# Designing an antibody Fv against a translation initiation factor IF-2 domain-containing protein

Target, from Tetrapoda: MGDISETDISLAETFNGVVFGFSVKANESIKRLAAKKGIKIKLHNVIYKLIEDLKEELNSRLPPAMVENTIGEASVLDIFSVTVGKTKIPVAGCRVQKGLLDKKMKFKLIRNGDVIWKGYLSSLKHHKDDVQVIKMGMDCGLSLDKNIEFNIGDEIICYEEKEVQQTTSWDPGF

Starting Fv, numbered sequentially along each chain: VH: EVQLVESGGGLVKPGGSLKLSCAASGFTIRTYETSWVRQSPEKRLEWVATISFGIGNTYYPDSVKGRFTISRDNAKNTLYLQMSSLRSDDTAIYYCTRESEDSHALAYWGQGTILTVSS VL: DIVVTQSPKFMSTSAGDRVSITCKARQDINGVFNWYQQKPGQSPKLLIYRASNRHTGVPDRFTGSGSGTDFTLTISSVQSEDVADYFCQQNFRNLTTFGAGTKLELK

Co-folded model of the target and the binder:
């Protein structure tokens, strides 16, 4: 309602907020107080500019969204196990159907459309040799970082996660 | 925010039984792997039970297998540990834990509930 | 169960010192190895996951390293708030074991 006050700055500091003013002023004392406390003051005389600046501030406060980017897909065609010490380790015989499998990347196991495991491979092999990457059309043996029994027809998805900036769809209604 | 709150600890005689509860909030318990970990009076940490997400396969170390049963109630969003044939060396703080999404690290811990097994 | 041997059991150091805590697994755990901090009266907190990745909010002075069977947690400049018990964990193949712990104190 009135010009920016010390109370407005204190309130913004408490909630880590930004002070917006429409057709009001902030004197030099208030600007110095805001700067000392790290509080932004944004003043506008045009309503559309206020709305756009408010939208930008809301967007900047959204947490990043994580989006999966599929790198490759493989199908489980065969099932066997390897004994290491006293432990049997489930191993899937797979064919890469799309893209590639890169052992550095994240993986998930899909069964009947459901994700039943996410994590990293424990091993990735081609003809008994440890490999880092298996390309489309090639066979591989792989094991997971957990002991999960495979079914023939399971899908192995190689993916990465990327952060993307979210945007608001807020509409002030005027 | 993810929170885990254990309850149901107490004093039990050797050979007795007790059921621990862990109320989960901020996530759906069926969609994450959850575990019980105990800490002895000597400060040793020991994993005692895990239930996988989805269909809920269960896993136990030999020290408790056959005596402890982990379960969950998806409608109440609650994890349980049923303990029987309790021994003095089961005396510990029992923590409810949840893995992070894909790192298989115990990123979330409750405050713990104390079980004392003493004659 | 996979035995994980943690050393030292106790460490007394000065603020600003560099310290290291080691854990050795009896068999190769393929990088699924985590570190936890427990301050007095608190539950354990995750510090490092998958050997070398800092959990959210963990200061840069905490560094995890190692592979195969040998793993190290290093604190590059110990602060007073780092007084705690430290535990390593292998979490692989539905089997989980913890090291016996290391108590870190300041002189």
């Amino acid at each position: 309602m009135g010009d920016i006050s010390e109370t407005d700055i204190s309130l913004a500091e408490t909630f880590n907020g930004v002070v917006f003013g429409f057709s009001v002023k902030a004197n030099e004392s208030i600007k110095r107080l805001a700067a000392k406390k790290g509080i932004k003051i944004k003043l506008h005389n045009v309503i559309y500019k206020l709305i756009e600046d408010l939208k930008e501030e809301l967007n900047s406060r959204l947490p990043p969204a994580m989006v999966e980017n599929t790198i490759g897909e493989a199908s489980v065609l065969d099932i066997f196990s390897v004994t290491v010490g006293k432990t049997k380790i489930p191993v899937a015989g797979c064919r890469v159907q799309k893209g590639l499998l890169d052992k550095k990347m994240k993986f998930k196991l899909i069964r009947n459309g459901d994700v039943i495991w996410k994590g990293y491979l424990s091993s990735l092999k081609h003809h008994k040799d440890d490999v880092q990457v298996i390309k489309m059309g090639m066979d591989c043996g792989l094991s997971l970082d957990k002991n999960i029994e495979f079914n023939i027809g399971d899908e192995i998805i190689c993916y990465e996660e990327k952060e993307v900036q979210q945007t608001t769809s807020w509409d002030p209604g005027f | 925010e993810v929170q885990l709150v254990e309850s149901g600890g107490g004093l039990v005689k050797p050979g007795g039984s007790l059921k621990l509860s862990c109320a989960a909030s901020g996530f759906t318990i069926r969609t994450y792997e959850t575990s019980w970990v105990r800490q002895s009076p000597e400060k040793r940490l020991e994993w005692v039970a895990t239930i996988s997400f989805g269909i809920g396969n269960t896993y136990y170390p030999d020290s408790v297998k056959g005596r402890f049963t982990i379960s969950r109630d998806n409608a109440k969003n609650t994890l349980y540990l049923q303990m029987s044939s309790l021994r003095s060396d089961d005396t510990a703080i029992y923590y409810c834990t949840r893995e992070s999404e894909d790192s298989h690290a115990l990123a979330y811990w409750g405050q713990g509930t104390i079980l004392t097994v003493s004659s | 169960d996979i035995v994980v041997t943690q050393s030292p059991k106790f460490m007394s150091t000065s603020a600003g010192d560099r310290v290291s805590i080691t854990c050795k697994a009896r068999q190769d755990i393929n990088g699924v190895f985590n570190w936890y901090q427990q301050k007095p009266g608190q539950s354990p907190k995750l510090l490092i996951y998958r050997a070398s990745n800092r959990h959210t909010g963990v200061p840069d002075r905490f560094t995890g390293s190692g592979s195969g069977t040998d793993f190290t947690l290093t604190i590059s400049s110990v602060q007073s708030e780092d007084v705690a018990d430290y535990f390593c964990q292998q979490n692989f193949r539905n089997l989980t074991t913890f090291g016996a712990g290391t108590k870190l104190e300041l002189k």

All structures and binding effects here are computed predictions, not experimental measurements.

## Round 1

Would VH F53M, VH Y59D and VL R93F make the binder better?

Prediction: Probably yes, by a large margin. In CDR-H2, M53 extends the old contact with target I116 and W117 to V115 and K118, while D59 gives up a glancing touch on target N147. In CDR-L3, F93 loses arginine's hydrogen bonds but lies against target I89 and D145 through N147. The pose shifts, and VH R30 gains a salt bridge to target D114. Better packing may explain the gain, though no edit is isolated. All three carry forward.

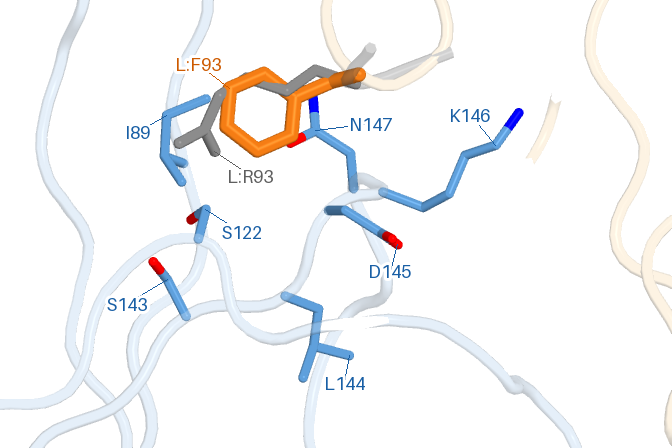
VL R93F beside target I89, S122 and D145 through N147, with the old side chain gray, the new one orange and target residues blue. Only one of the repeated predictions is pictured each time, with dashes for its possible hydrogen bonds; only those that persist from model to model count as bonds in the text.

## Round 2

Will the target be bound less tightly after VH I55V, VH H104P and VL N94D?

Prediction: Yes, far less tightly. In the running best, VH I55 rests on target I116, VH H104 hydrogen-bonds to target D145, and VL N94 to the target N147 backbone. Proline cannot donate a hydrogen bond, but the variant has no reliable pose, so the cause remains uncertain.

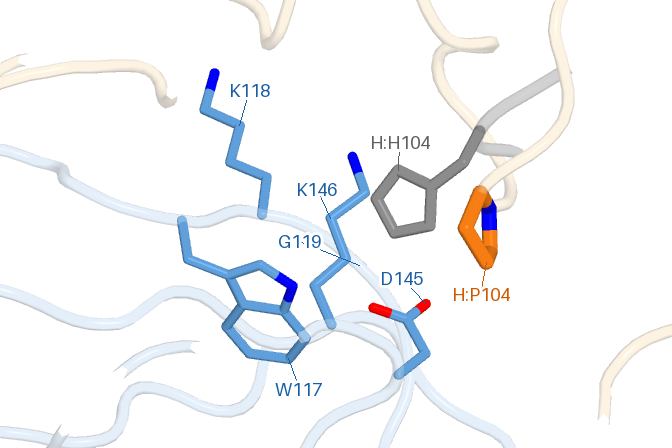
VH H104P near target K118, D145 and K146.

## Round 3

Is the effect of VH G54A on affinity positive, negative or null?

Prediction: Positive. The CDR-H2 glycine only grazes target V115 and I116, whereas alanine sits against D114 and I116. Its methyl group plausibly fills a small gap, although VL F92 loses its packing on target V84. A54 joins the running best.

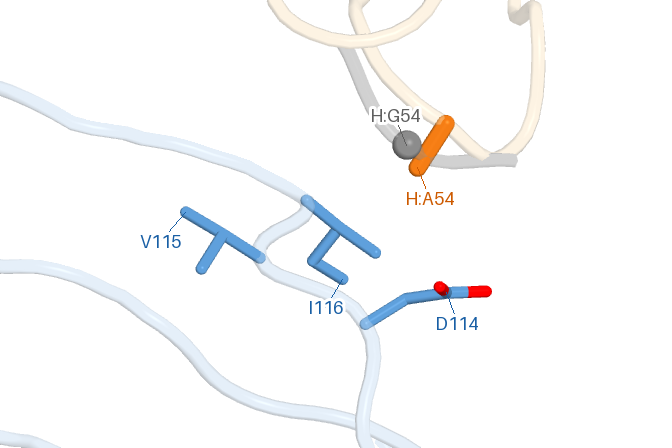
VH G54A beside target D114, V115 and I116.

## Round 4

What happens to binding with VH I55V, VH D59Y and VL I29F?

Prediction: Binding decreases. VH V55 still meets target I116, and VH Y59 adds a hydrogen bond to the target N147 backbone. VL position 29 has no lasting target contact before or after. The contacts do not explain the loss.

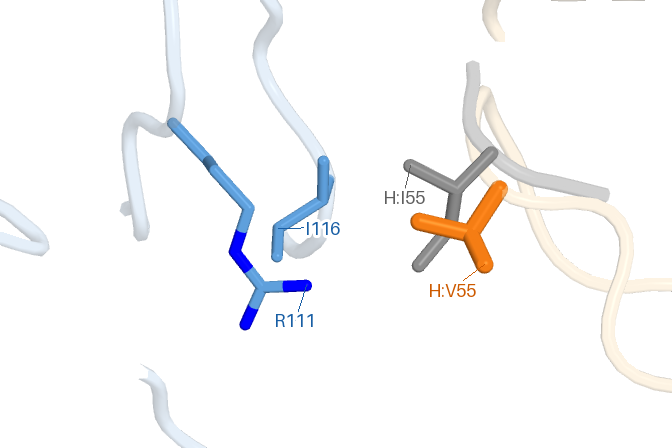
VH I55V near target R111 and I116.

## Round 5

Is binding gained or reduced with VH I55M, VL R50Y and VL N94L?

Prediction: Greatly reduced. VH M55 stays on target I116. In CDR-L2, Y50 still lies against target Y120 but hydrogen-bonds to D145 instead. VL L94 touches target N147 without asparagine's bond to its backbone. Losing that polar anchor may contribute.

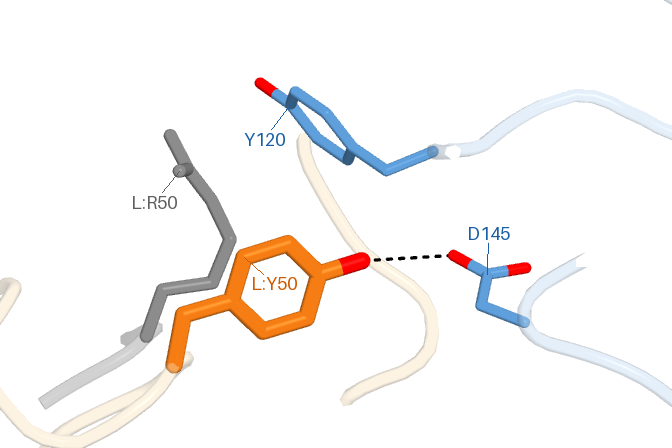
VL R50Y beside target Y120 and D145.

## Round 6

Would VH A54W, VH D102Y and VL F93V improve the binder?

Prediction: Probably not; it looks far worse. VH W54 trades target D114 and I116 for V115, and the VH R30 salt bridge disappears. In CDR-H3, Y102 gives up the salt bridge to target K106, while VL V93 no longer reaches target S122. Tryptophan may be too bulky for a site that suits alanine, but the edits cannot be separated.

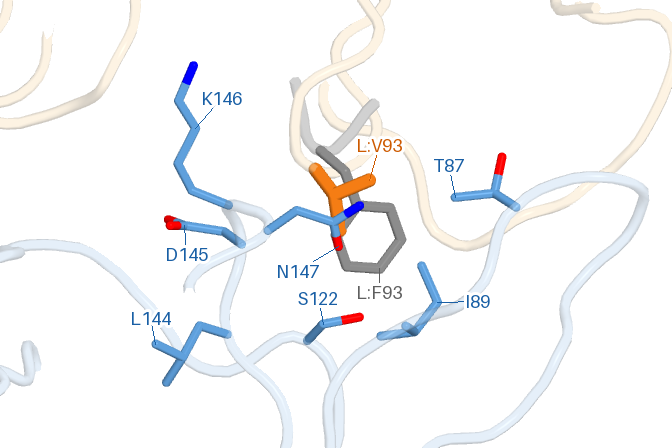
VL F93V near target I89, S122 and D145 through N147.

## Round 7

Will the target be held less tightly after VL I29F alone?

Prediction: Yes, less tightly. Neither side chain makes steady contact with the target, so the larger ring may act indirectly by disturbing CDR-L1. This edit could account for the loss in round 4.

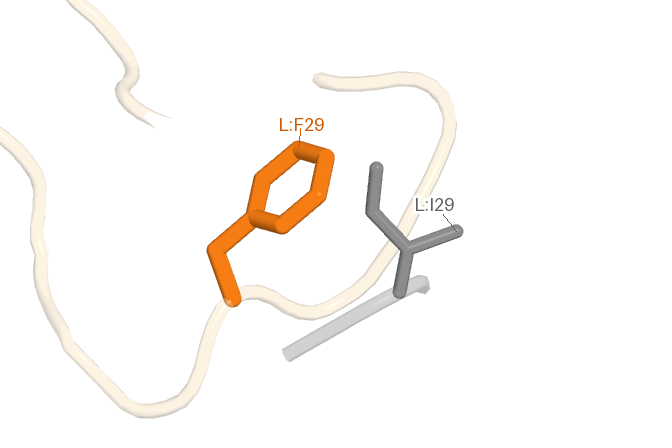
VL I29F, with the old binder laid onto the new pose and no target residue near enough to draw.

## Round 8

Is the effect of VL F33L on affinity positive, negative or null?

Prediction: Strongly negative. This CDR-L1 position has no lasting target contact either way, yet VL F93 loses its packing on target S122, and VL N94 its packing on target N147. The F33 ring may support the neighbouring CDR-L3.

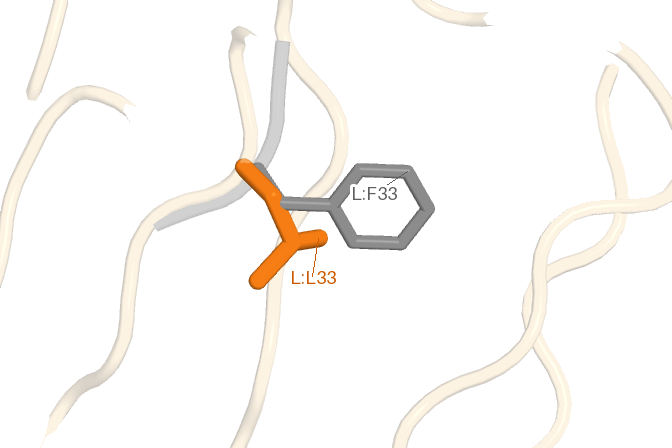
VL F33L, with the old binder overlaid on the new pose and no target residue within drawing range.

## Round 9

What happens to binding if VL R50H is introduced?

Prediction: Binding stays about the same. Histidine keeps arginine's packing against target Y120 but drops the hydrogen bond, suggesting that this bond adds little. The running best keeps R50.

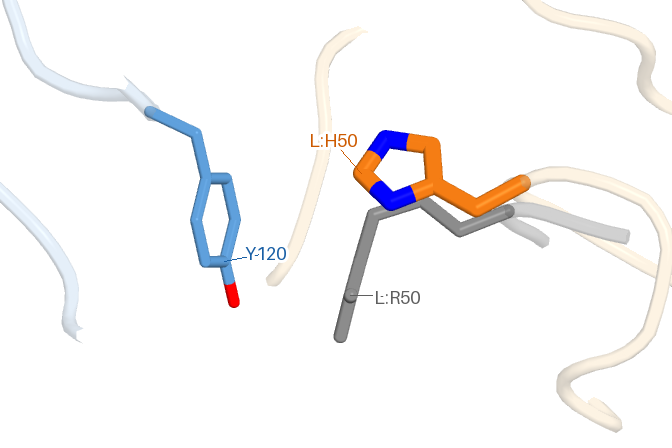
VL R50H beside target Y120.

## Round 10

Is binding gained or reduced with VH R30Y, VH D102E and VL F93Y?

Prediction: Neither; it is essentially unchanged. The VH edits lose the salt bridges to target D114 and K106. VL Y93 keeps phenylalanine's packing and adds hydrogen bonds with target S122 and K146. Gains and losses may cancel, or each may be minor. None of the edits is kept.

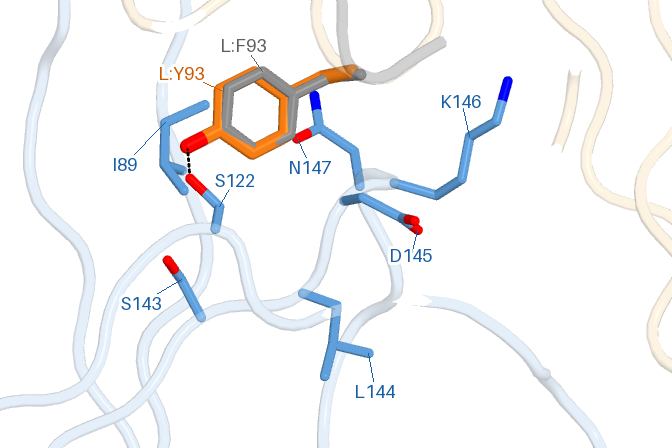
VL F93Y among target I89, S122 and D145 through N147.

## Round 11

Would VH A54Y, VH H104F and VL R50K make a better binder?

Prediction: Probably not; it looks much worse. No dependable pose emerges, so the new contacts are unknown. Tyrosine may crowd the site where VH A54 meets target D114 and I116, and phenylalanine cannot reproduce the VH H104 hydrogen bond to target D145. VL K50 replaces the arginine on target Y120, with unknown effect.

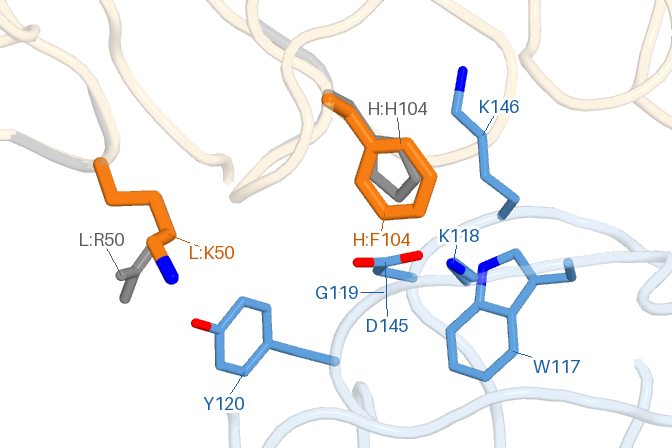
VH H104F and VL R50K, with the variant laid onto the earlier design's pose, near target Y120, D145 and K146.

## Round 12

Will the target be bound less tightly after VH D102S?

Prediction: No, about equally tightly. Aspartate pairs with target K106 but also sits near the like-charged E161. Serine merely brushes target K106 and Y120, so attraction and repulsion may vanish together. The running best is unchanged.

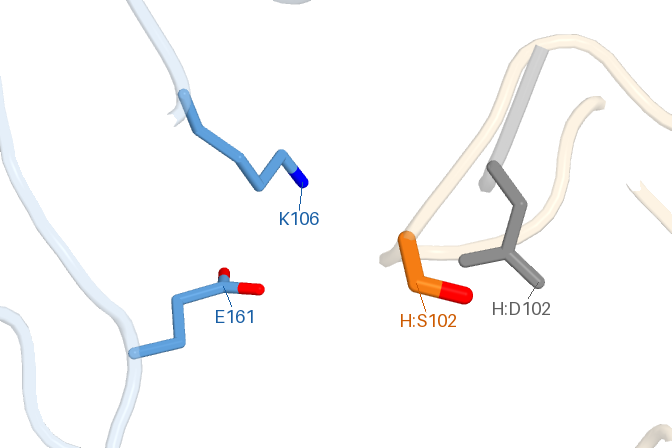
VH D102S near target K106 and E161.

## Round 13

Is the effect of VH I55T on affinity positive, negative or null?

Prediction: Negative. Threonine still touches target I116, but the adjacent VH A54 loses its packing on target D114. A smaller, more polar side chain probably suits the hydrophobic I116 less well than isoleucine does.

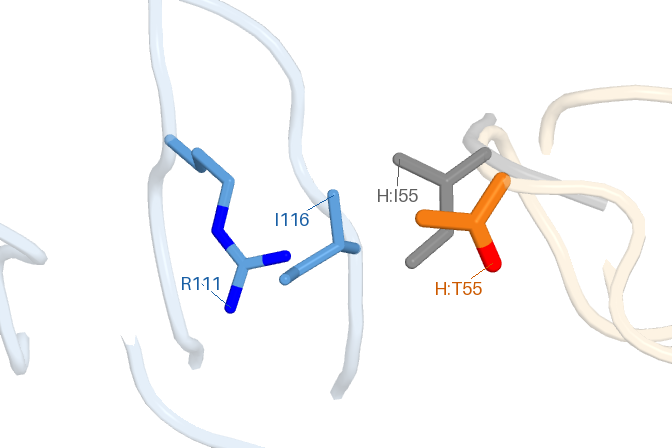
VH I55T beside target R111 and I116.

## Round 14

What happens to binding with VL F93P?

Prediction: Binding decreases. Proline keeps contact with target D145 through N147 but misses I89 and S122, and VL N94 loses its hydrogen bond to the N147 backbone. An aromatic ring seems better able to span this patch, and proline may also distort CDR-L3.

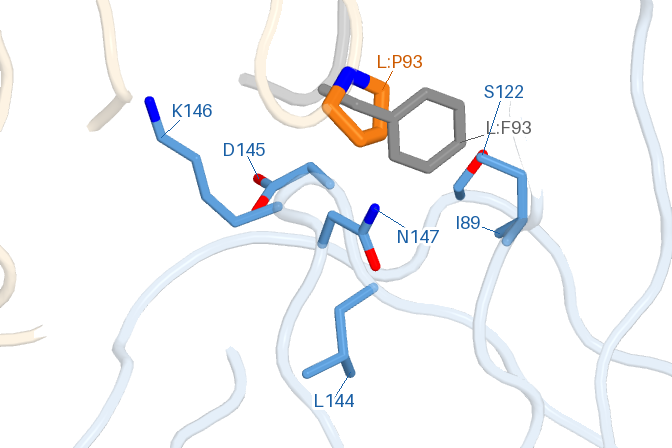
VL F93P near target I89, S122 and D145 through N147.

## Round 15

Is binding gained or reduced with VH E33D, VH D102S and VH A107E?

Prediction: Gained. In CDR-H1, D33 preserves the salt bridge to target K146. In CDR-H3, S102 trades its salt bridge for packing on target K106 and K118, while position 107 stays off the target. VH E101 forms a salt bridge to target K118, which may help despite nearby target acids. D102S alone is neutral, so the gain probably needs at least one of the other edits. All three carry forward.

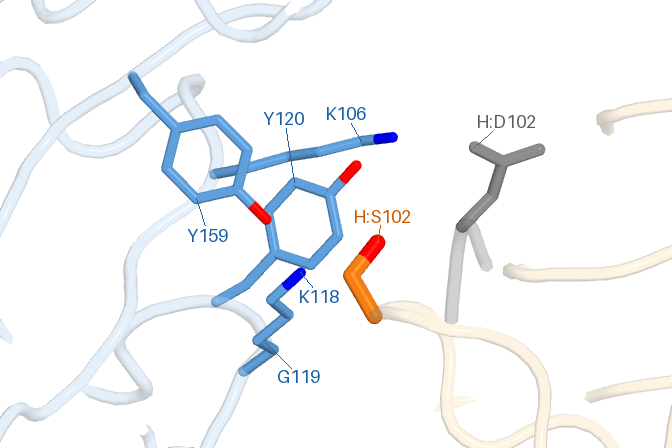
VH D102S near target K106, K118 and Y120, with the old binder laid onto the new pose.

## Round 16

Would VH D33E, VH E99I and VL F92I make the binder better?

Prediction: Probably not; it looks far worse. VH E33 still pairs with target K146, but I99 in CDR-H3 removes the second salt bridge to that lysine. VL I92 loses a faint touch on target V84 and T87. The missing acid is a plausible cause, though it is not isolated.

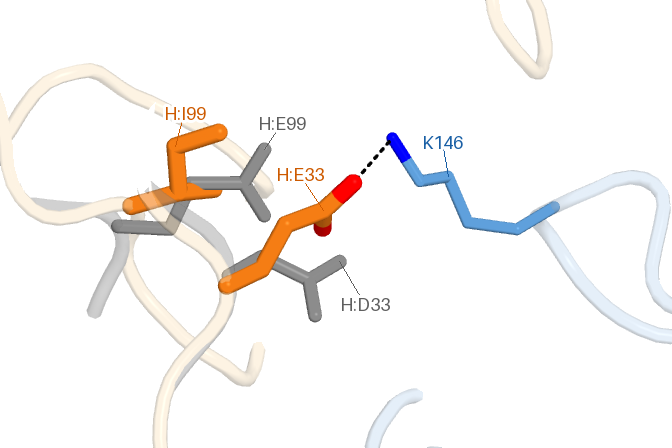
VH D33E and VH E99I beside target K146.

## Round 17

Will the target be bound less tightly after VH R30N, VH E99Y and VL N94G?

Prediction: Yes, much less tightly. VH N30 loses the salt bridge to target D114, and VH Y99 lies against target K146 without balancing its charge. VL G94 gives up the hydrogen bond to target N147, and the pose shifts. Losing several polar anchors together probably explains the drop.

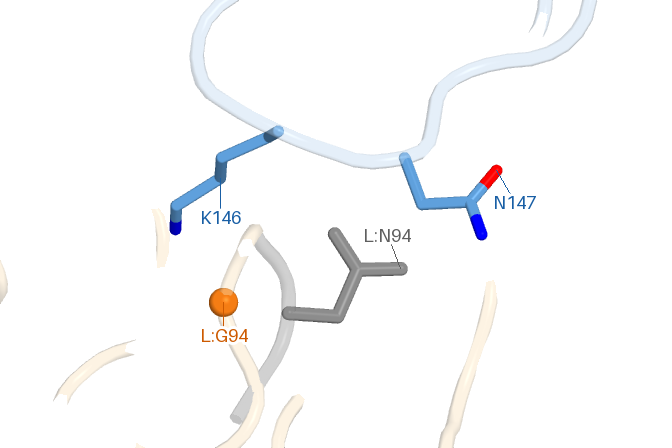
VL N94G near target K146 and N147.

## The overall best design

The round 15 design is predicted to bind far better than the start, with a confidently modelled interface. It carries VH E33D, F53M, G54A, Y59D, D102S and A107E, plus VL R93F.

Final sequence: VH: EVQLVESGGGLVKPGGSLKLSCAASGFTIRTYDTSWVRQSPEKRLEWVATISMAIGNTDYPDSVKGRFTISRDNAKNTLYLQMSSLRSDDTAIYYCTRESESSHALEYWGQGTILTVSS VL: DIVVTQSPKFMSTSAGDRVSITCKARQDINGVFNWYQQKPGQSPKLLIYRASNRHTGVPDRFTGSGSGTDFTLTISSVQSEDVADYFCQQNFFNLTTFGAGTKLELK

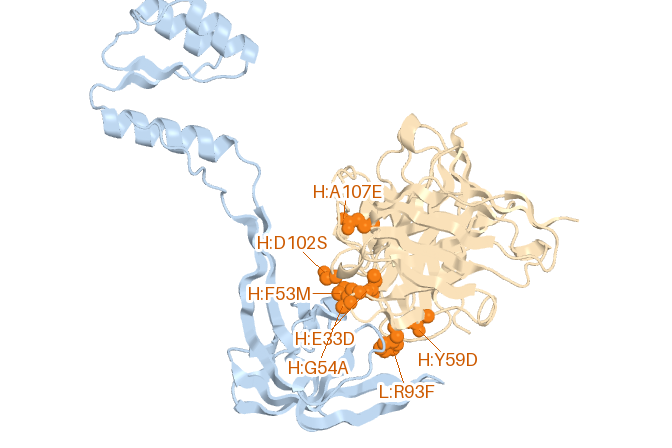
The whole final complex, with the target pale blue, the binder pale orange and side chains that differ from the start as orange spheres.

## What does this target want from a binder?

Around target K146, the predictions favor acids at VH 33 and 99. They also favor VH H104 and VL N94 as hydrogen-bond partners for target D145 and N147. Every variant replacing VH E99, VH H104 or VL N94 fares far worse, though always alongside other edits.

Along the target strand from D114 to K118, they favor hydrophobic packing from VH M53, a small A54 and I55, flanked by salt bridges from VH R30 and E101. At VL 93, an aromatic ring is preferred for spanning target I89, S122 and the D145 to N147 loop. VL 50 tolerates histidine, and VH 102 tolerates serine.

The predictions argue against threonine at VH 55, proline at VL 93 and, less certainly, bulky rings at VH 54. They also favor keeping VL I29 and F33, which appear to matter without any steady contact with the target.